Biochemist: The binder covers a largely helical surface of a TraR/DksA family transcriptional regulator from Myxococcota, where nonpolar side chains lie among charged ones.

The target's sequence is: MADKKNTTEASEDLDAFEYEEEAELTREDISRLREKLHAERESVKARIERHMAEAMADTDNLPDEMDIATRQSEQAYILRLADKEKKLLREIDHALGKFERGSYGVCEGTGDPIGLKRLELRPWTRYSIEYKEQLEREKGRHR

The starting 74-residue minibinder is: QDEEEEELEEEEEEEDEEFDEFEFELIMIFLRRMKNFRKKLQKSGTMSKKEIEAEIFDFFLEQMDEFEKLLEAQ

How do they meet?

Structural biologist: Binder helix 2 lies across target Met56, Ala76 and Leu79, while helix 3 covers target Ile48, Met52, Ala82 and the charged stretch from Asp83 to Arg90. Every structure and effect here is computed; none is measured.

Biochemist: Each round mutates the best design so far and is compared with it. What would you estimate F19Q, F60Y and M64R do to binding?

Structural biologist: They likely impair it greatly. No reliable complex emerges, so only the old contacts are known. Binder loop residue Phe19 rests on target Ala76 and Arg80. In helix 3, Phe60 sits against target Ile48, Met52 and Ala82, and Met64 against Asp83 and Lys86. All three mutations add polarity, but their effects can't be separated.

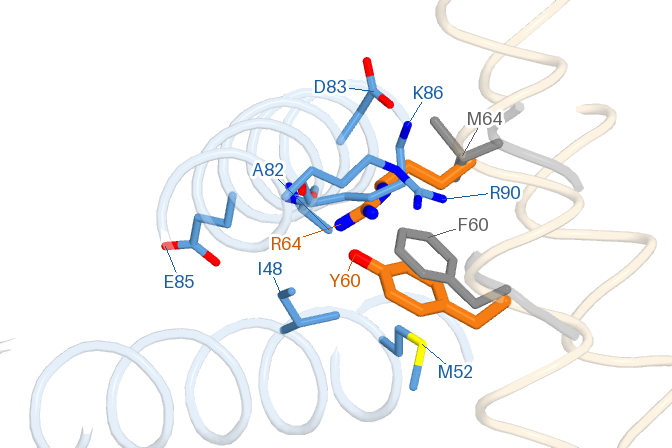
F60Y and M64R overlaid on the earlier pose near target Ile48, Met52, Asp83 and Lys86, with old side chains gray, new ones orange and target residues blue. The close-ups each come from a single predicted structure, whose polar contacts are dashed; the text counts only contacts that most of the models share.

Biochemist: F57L: keep or toss, binding-wise?

Structural biologist: Either, as predicted binding is about the same; Phe57 stays. Leucine in this helix 3 position still meets target Lys45, Ile48, Glu49 and Met52 but no longer reaches Leu89, while binder Ile56 gains Met52. A smaller nonpolar side chain apparently suffices.

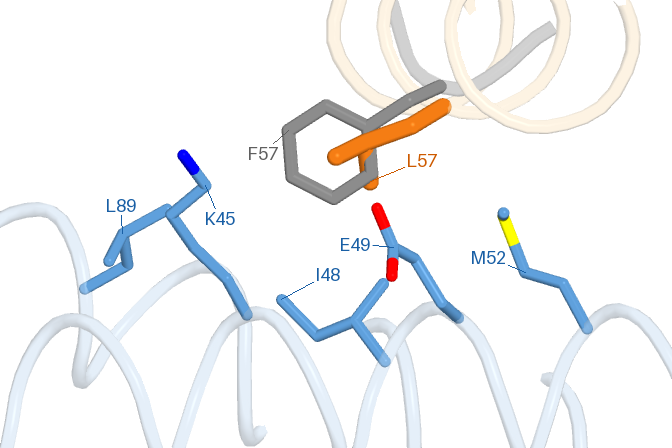
F57L beside target Lys45, Ile48, Glu49, Met52 and Leu89.

Biochemist: Is the variant with F30Y, R38L and M64K a stronger binder?

Structural biologist: No, it's predicted to be far weaker, with no trustworthy placement. In binder helix 2, Phe30 has no lasting target contact, but Arg38 hydrogen-bonds to the backbone of target Met56, which leucine's side chain cannot do. Lysine at 64 could also put positive charge beside target Lys86.

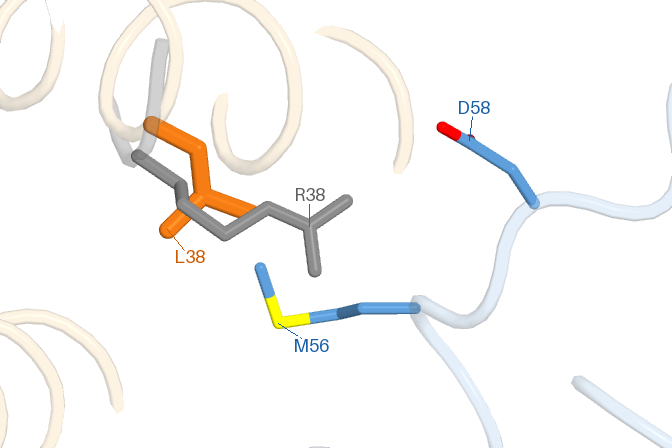
R38L overlaid on the earlier pose near target Met56 and Asp58.

Biochemist: Would L31R, I56V and F60H count as affinity-maturing?

Structural biologist: No, they sharply erode predicted affinity, and the binder's position becomes uncertain. Its Leu31, in helix 2, nestles among target Ala55, Met56, Gln75 and Leu79, probably a poor home for a charge. Histidine makes position 60 more polar too, whereas binder Ile56 only grazes the target to begin with.

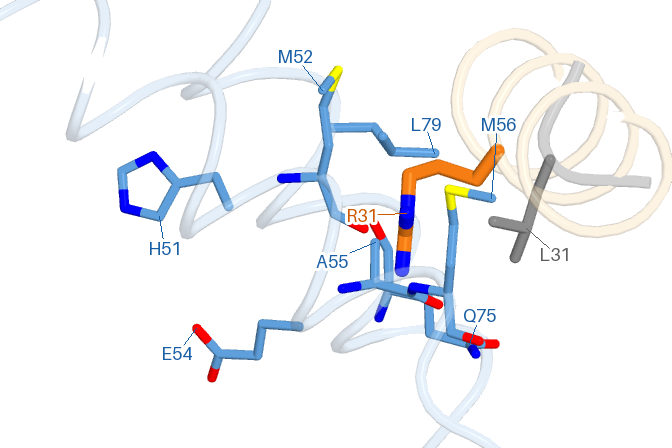
L31R overlaid on the earlier pose near target Ala55, Met56, Gln75 and Leu79.

Biochemist: True or false: F24Y, F30M and F60Y together would outperform the best design so far.

Structural biologist: False, they're predicted to underperform. In binder helix 2, Tyr24 keeps target Ala76 but loses Gln72, and Met30 stays unengaged. Tyr60 retains the old contacts, adds target Lys86 and hydrogen-bonds to the backbone of Ala82 and Asp83. Contacts appear elsewhere too, so the gains don't explain the decline.

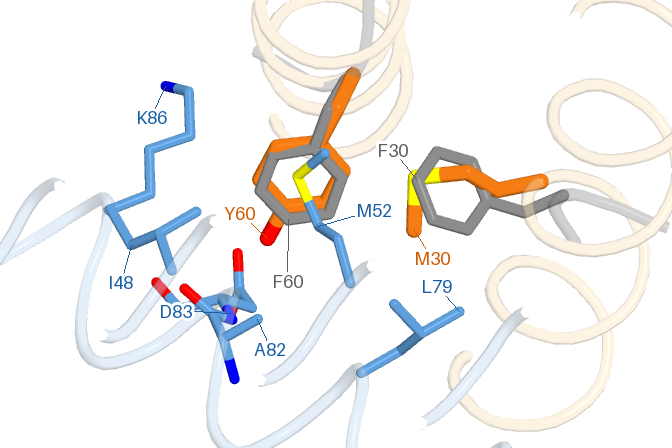
F60Y and F30M with target Ile48, Met52, Leu79, Ala82 and Asp83.

Biochemist: Do you estimate that E23D, F60Y and M64R improve, impair or maintain binding?

Structural biologist: They likely impair it severely, leaving no dependable complex. Glu23 in binder helix 2 forms a salt bridge with target Arg80, which the shorter aspartate may struggle to reach. The other two mutations also appear in the first round, making that pair suspect.

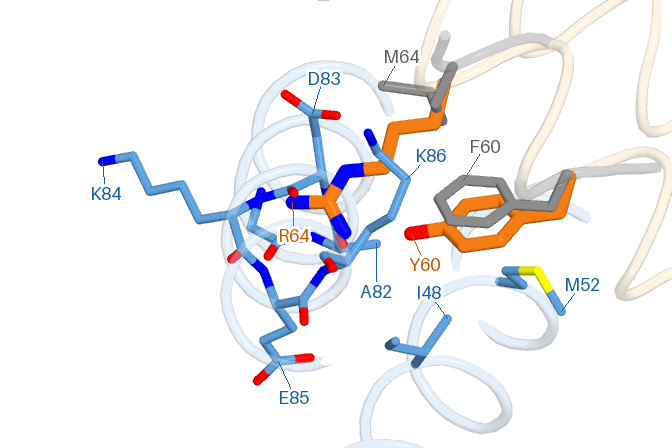
F60Y and M64R overlaid on the earlier pose near target Met52, Ala82, Asp83 and Lys86.

Biochemist: F60Y alone: keep or toss?

Structural biologist: Toss; predicted binding worsens. Tyrosine hydrogen-bonds to the backbone of target Ala82 and Asp83 and touches Lys86, but loses the ring's snug contact with Ala82, and binder Phe57 loses target Met52. I infer that the new bonds don't repay the cost of fitting a hydroxyl into a mostly nonpolar site.

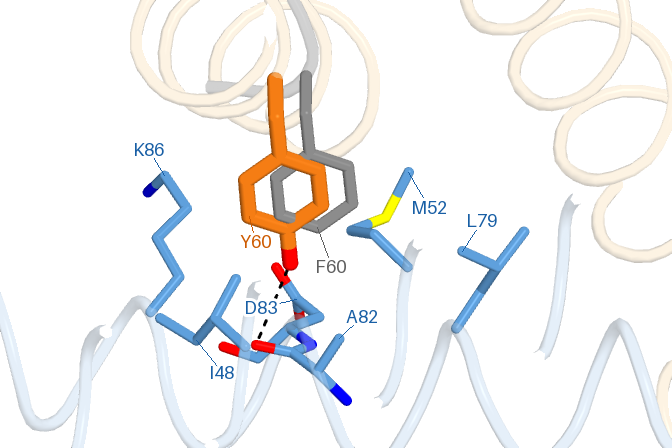
F60Y among target Ile48, Met52, Ala82, Asp83 and Lys86.

Biochemist: Is the E68N variant a stronger binder?

Structural biologist: Yes, it's predicted to be stronger, and it becomes the best design so far. Glu68 in binder helix 3 makes salt bridges with target Lys86 and Lys87 but sits close to the likewise negative Asp83. Asparagine gives up those bridges and hydrogen-bonds to Asp83. Turning repulsion into a hydrogen bond seems worth more than the exposed ion pairs.

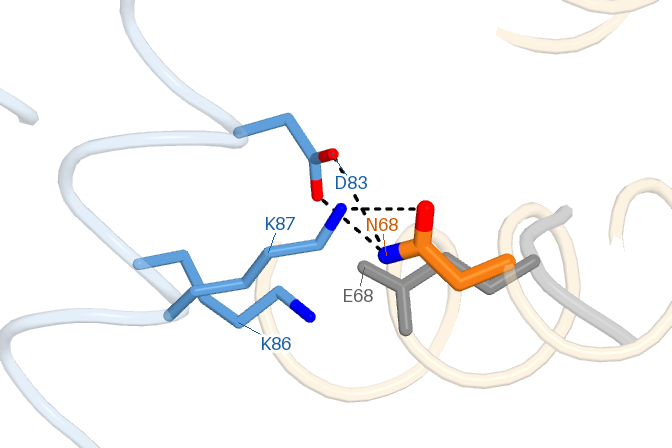
E68N beside target Asp83, Lys86 and Lys87.

Biochemist: With Asn68 in place, would F19D, L31M and F60Y mature affinity?

Structural biologist: No, predicted affinity falls steeply, and no arrangement is convincing. Binder Phe19 now lies against target Ala76, Tyr77 and Arg80, a surface that small, charged aspartate would cover poorly. Methionine keeps position 31 nonpolar but changes its shape, and F60Y is already unfavorable alone.

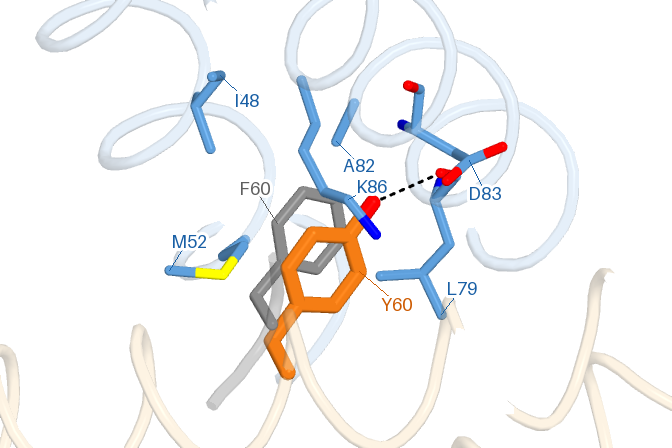
F60Y with target Ile48, Met52, Leu79 and Ala82.

Biochemist: True or false: F19D, I27V and N68Q would beat the best design so far.

Structural biologist: False, they're expected to bind less well. Binder Asp19 loses the ring's contacts, and the longer Gln68 merely brushes target Asp83 and Lys87, without the hydrogen bond. Val27 in helix 2 still meets target Ala76 and Leu79. The binder also moves, breaking its Arg38 bond to target Met56, so several losses could contribute.

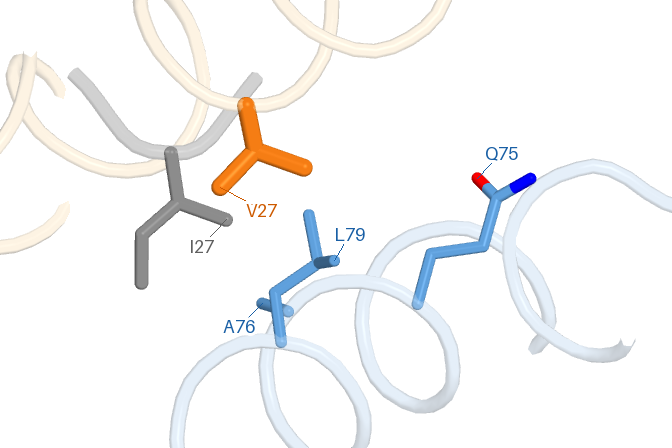
I27V beside target Gln75, Ala76 and Leu79.

Biochemist: What's your estimate for L61V?

Structural biologist: It likely maintains binding, and Leu61 stays. That helix 3 leucine touches target Lys86 and Leu89, while valine reaches only Lys86. As with F57L, a contact with target Leu89 seems dispensable.

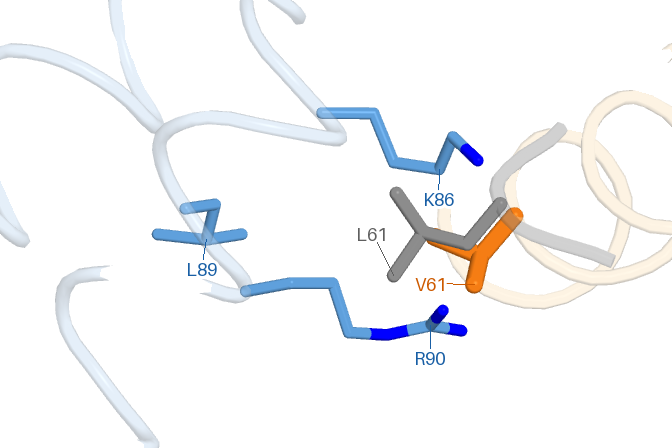
L61V near target Lys86, Leu89 and Arg90.

Biochemist: E18R, F60Y and L61Y: keep or toss?

Structural biologist: Toss; modelled binding worsens greatly. Binder loop position 18 only skims target Arg80 either way. Tyr60 keeps its nonpolar neighbors and bonds to the backbone of target Asp83, Tyr61 loses Leu89, and binder Ile56 loses Met52. These modest changes don't account for so large a drop.

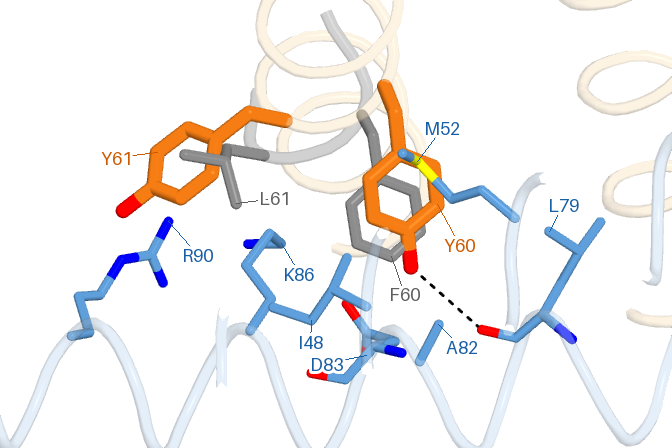
F60Y and L61Y with target Met52, Ala82, Asp83 and Lys86.

Biochemist: Do D16Y, F57W and D65Q make a stronger binder?

Structural biologist: No, a weaker one is predicted. Binder loop position 16 stays disengaged, and Trp57 meets the same target residues as phenylalanine. The clearest loss is in helix 3, where Asp65 forms salt bridges with target Lys86 and Arg90 and neutral glutamine hardly reaches Lys86. That suggests a negative charge belongs here, though it isn't tested alone.

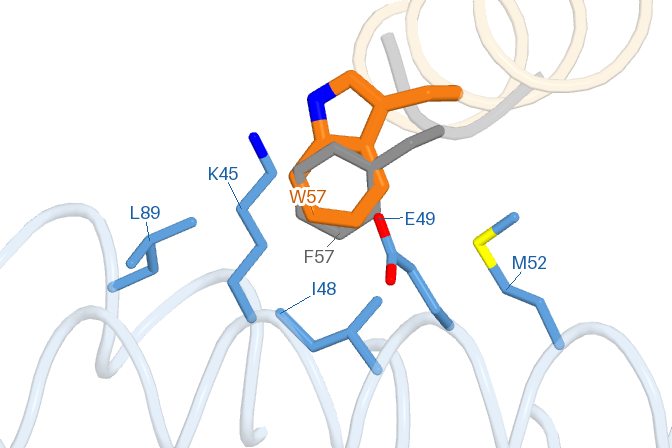
F57W beside target Lys45, Ile48, Glu49 and Leu89.

Biochemist: Would you call I27F, M28I and F60N affinity-maturing?

Structural biologist: No, they badly erode computed affinity, with no credible binding mode. In binder helix 2, phenylalanine may crowd Ile27's place against target Ala76 and Leu79, and isoleucine may not reproduce Met28's contact with Gln72. Small, polar asparagine would likely leave Phe60's site underfilled.

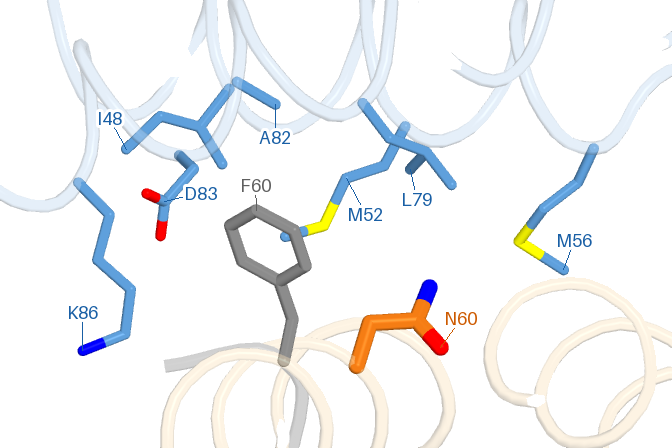
F60N with target Ile48, Met52, Leu79 and Ala82.

Biochemist: True or false: F30E, L31P and F60L would outperform the best design so far.

Structural biologist: False, they're predicted to underperform by a wide margin, and the complex is unresolved. Binder Phe30 touches target Leu79 in this background, a poor partner for glutamate. Proline at 31 probably disrupts helix 2, so this says little about leucine at 60 by itself.

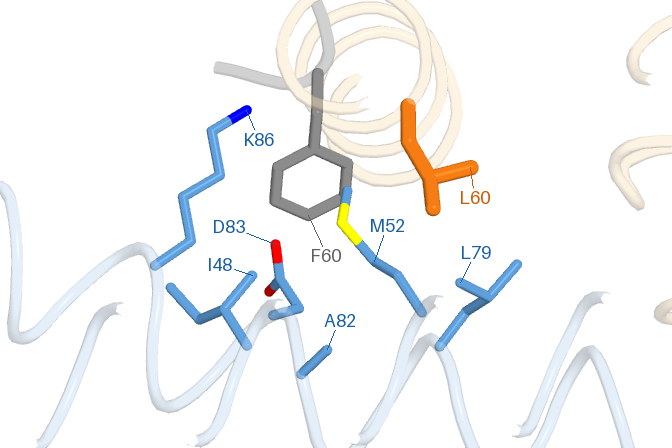
F60L with target Ile48, Met52, Leu79 and Ala82.

Biochemist: How do you estimate E15V, E17R and K35I affect binding?

Structural biologist: They likely improve it, and all three carry forward into the best design so far. Neither binder loop glutamate holds the target, but Val15 settles against its Tyr77, Arg80, Leu81 and Lys84, and Arg17 lies along Tyr77. Ile35 in helix 2 keeps lysine's contact with target Met56, without the charge. The binder repositions, and its Ile27 gains target Arg80. The newly engaged loop is a plausible cause, but no mutation is isolated.

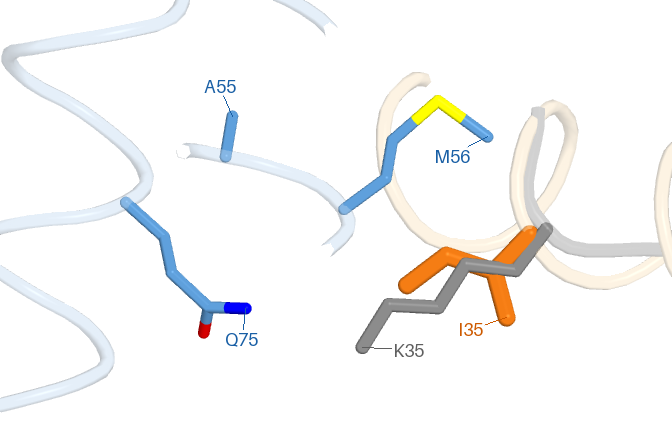
K35I beside target Ala55, Met56 and Gln75.

Biochemist: On that design, E12K, E18D and E23V: keep or toss?

Structural biologist: Either; predicted binding is essentially unchanged, so they aren't adopted. Binder Lys12 loses faint contacts with target Arg47 and Leu81. Asp18 loses a backbone hydrogen bond to target Arg80, and Val23 loses the salt bridge to it. The binder shifts, and its Arg17 leaves target Tyr77. The contacts don't explain why this costs so little.

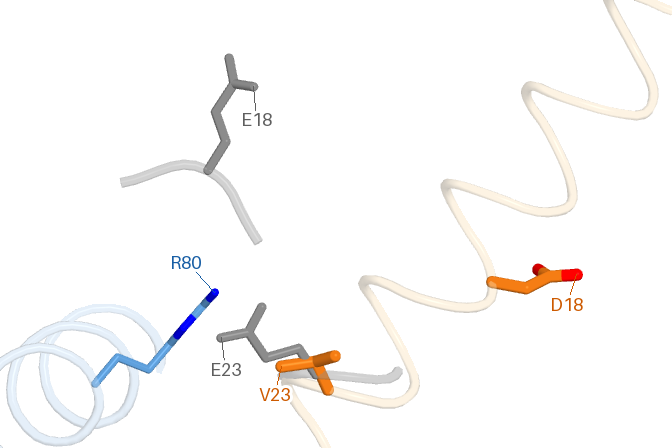
E23V and E18D beside target Arg80.

Biochemist: Is the variant with D16Y, L31I and F60H a stronger binder?

Structural biologist: No, it's predicted to be much weaker. Binder Tyr16 trades a backbone bond to target Arg80 for contact and a hydrogen bond with Tyr77. Ile31 loses target Ala55 and Met56. Phe60 by now touches target Ile48, Met52, Leu79, Ala82 and Lys86, of which histidine keeps only Met52. New loop bonds apparently can't offset that thinner nonpolar core.

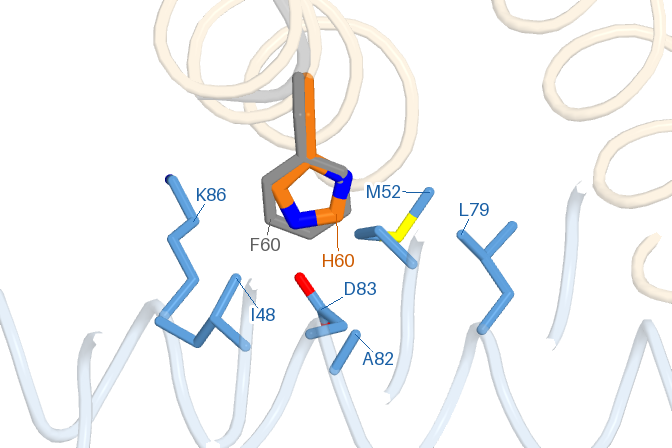
F60H with target Ile48, Met52, Leu79, Ala82 and Lys86.

Biochemist: Which design is best overall?

Structural biologist: The one carrying E15V, E17R, K35I and E68N. Its predicted binding is far better than the start's, with a confidently modelled interface that also has binder Leu8 against target Arg122 and Trp124.

Its sequence is: QDEEEEELEEEEEEVDREFDEFEFELIMIFLRRMINFRKKLQKSGTMSKKEIEAEIFDFFLEQMDEFNKLLEAQ

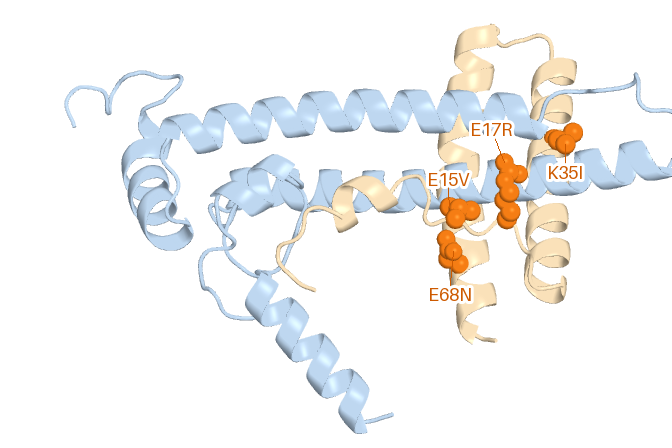
The final complex, with the target pale blue, the binder pale orange and side chains that differ from the start as orange spheres.

Biochemist: So what does this target want from a binder?

Structural biologist: The predictions favor a nonpolar core, with binder Phe60 against target Ile48, Met52 and Ala82, and Leu31 against Met56 and Leu79. Every variant changing either fares worse, though only F60Y is tested alone. Binder positions 57 and 61 each tolerate a smaller nonpolar side chain.

Around that core they favor a short, neutral amide at binder position 68 for target Asp83. With less certainty, since these change only in groups, they favor binder Asp65 for target Lys86 and Arg90, Met64 against Asp83 and Lys86, Arg38 and Ile35 at Met56, and Val15, Arg17 and Phe19 covering the patch around Tyr77. They argue against an acid beside target Asp83, proline in binder helix 2, and polar groups in the core, even ones that add hydrogen bonds.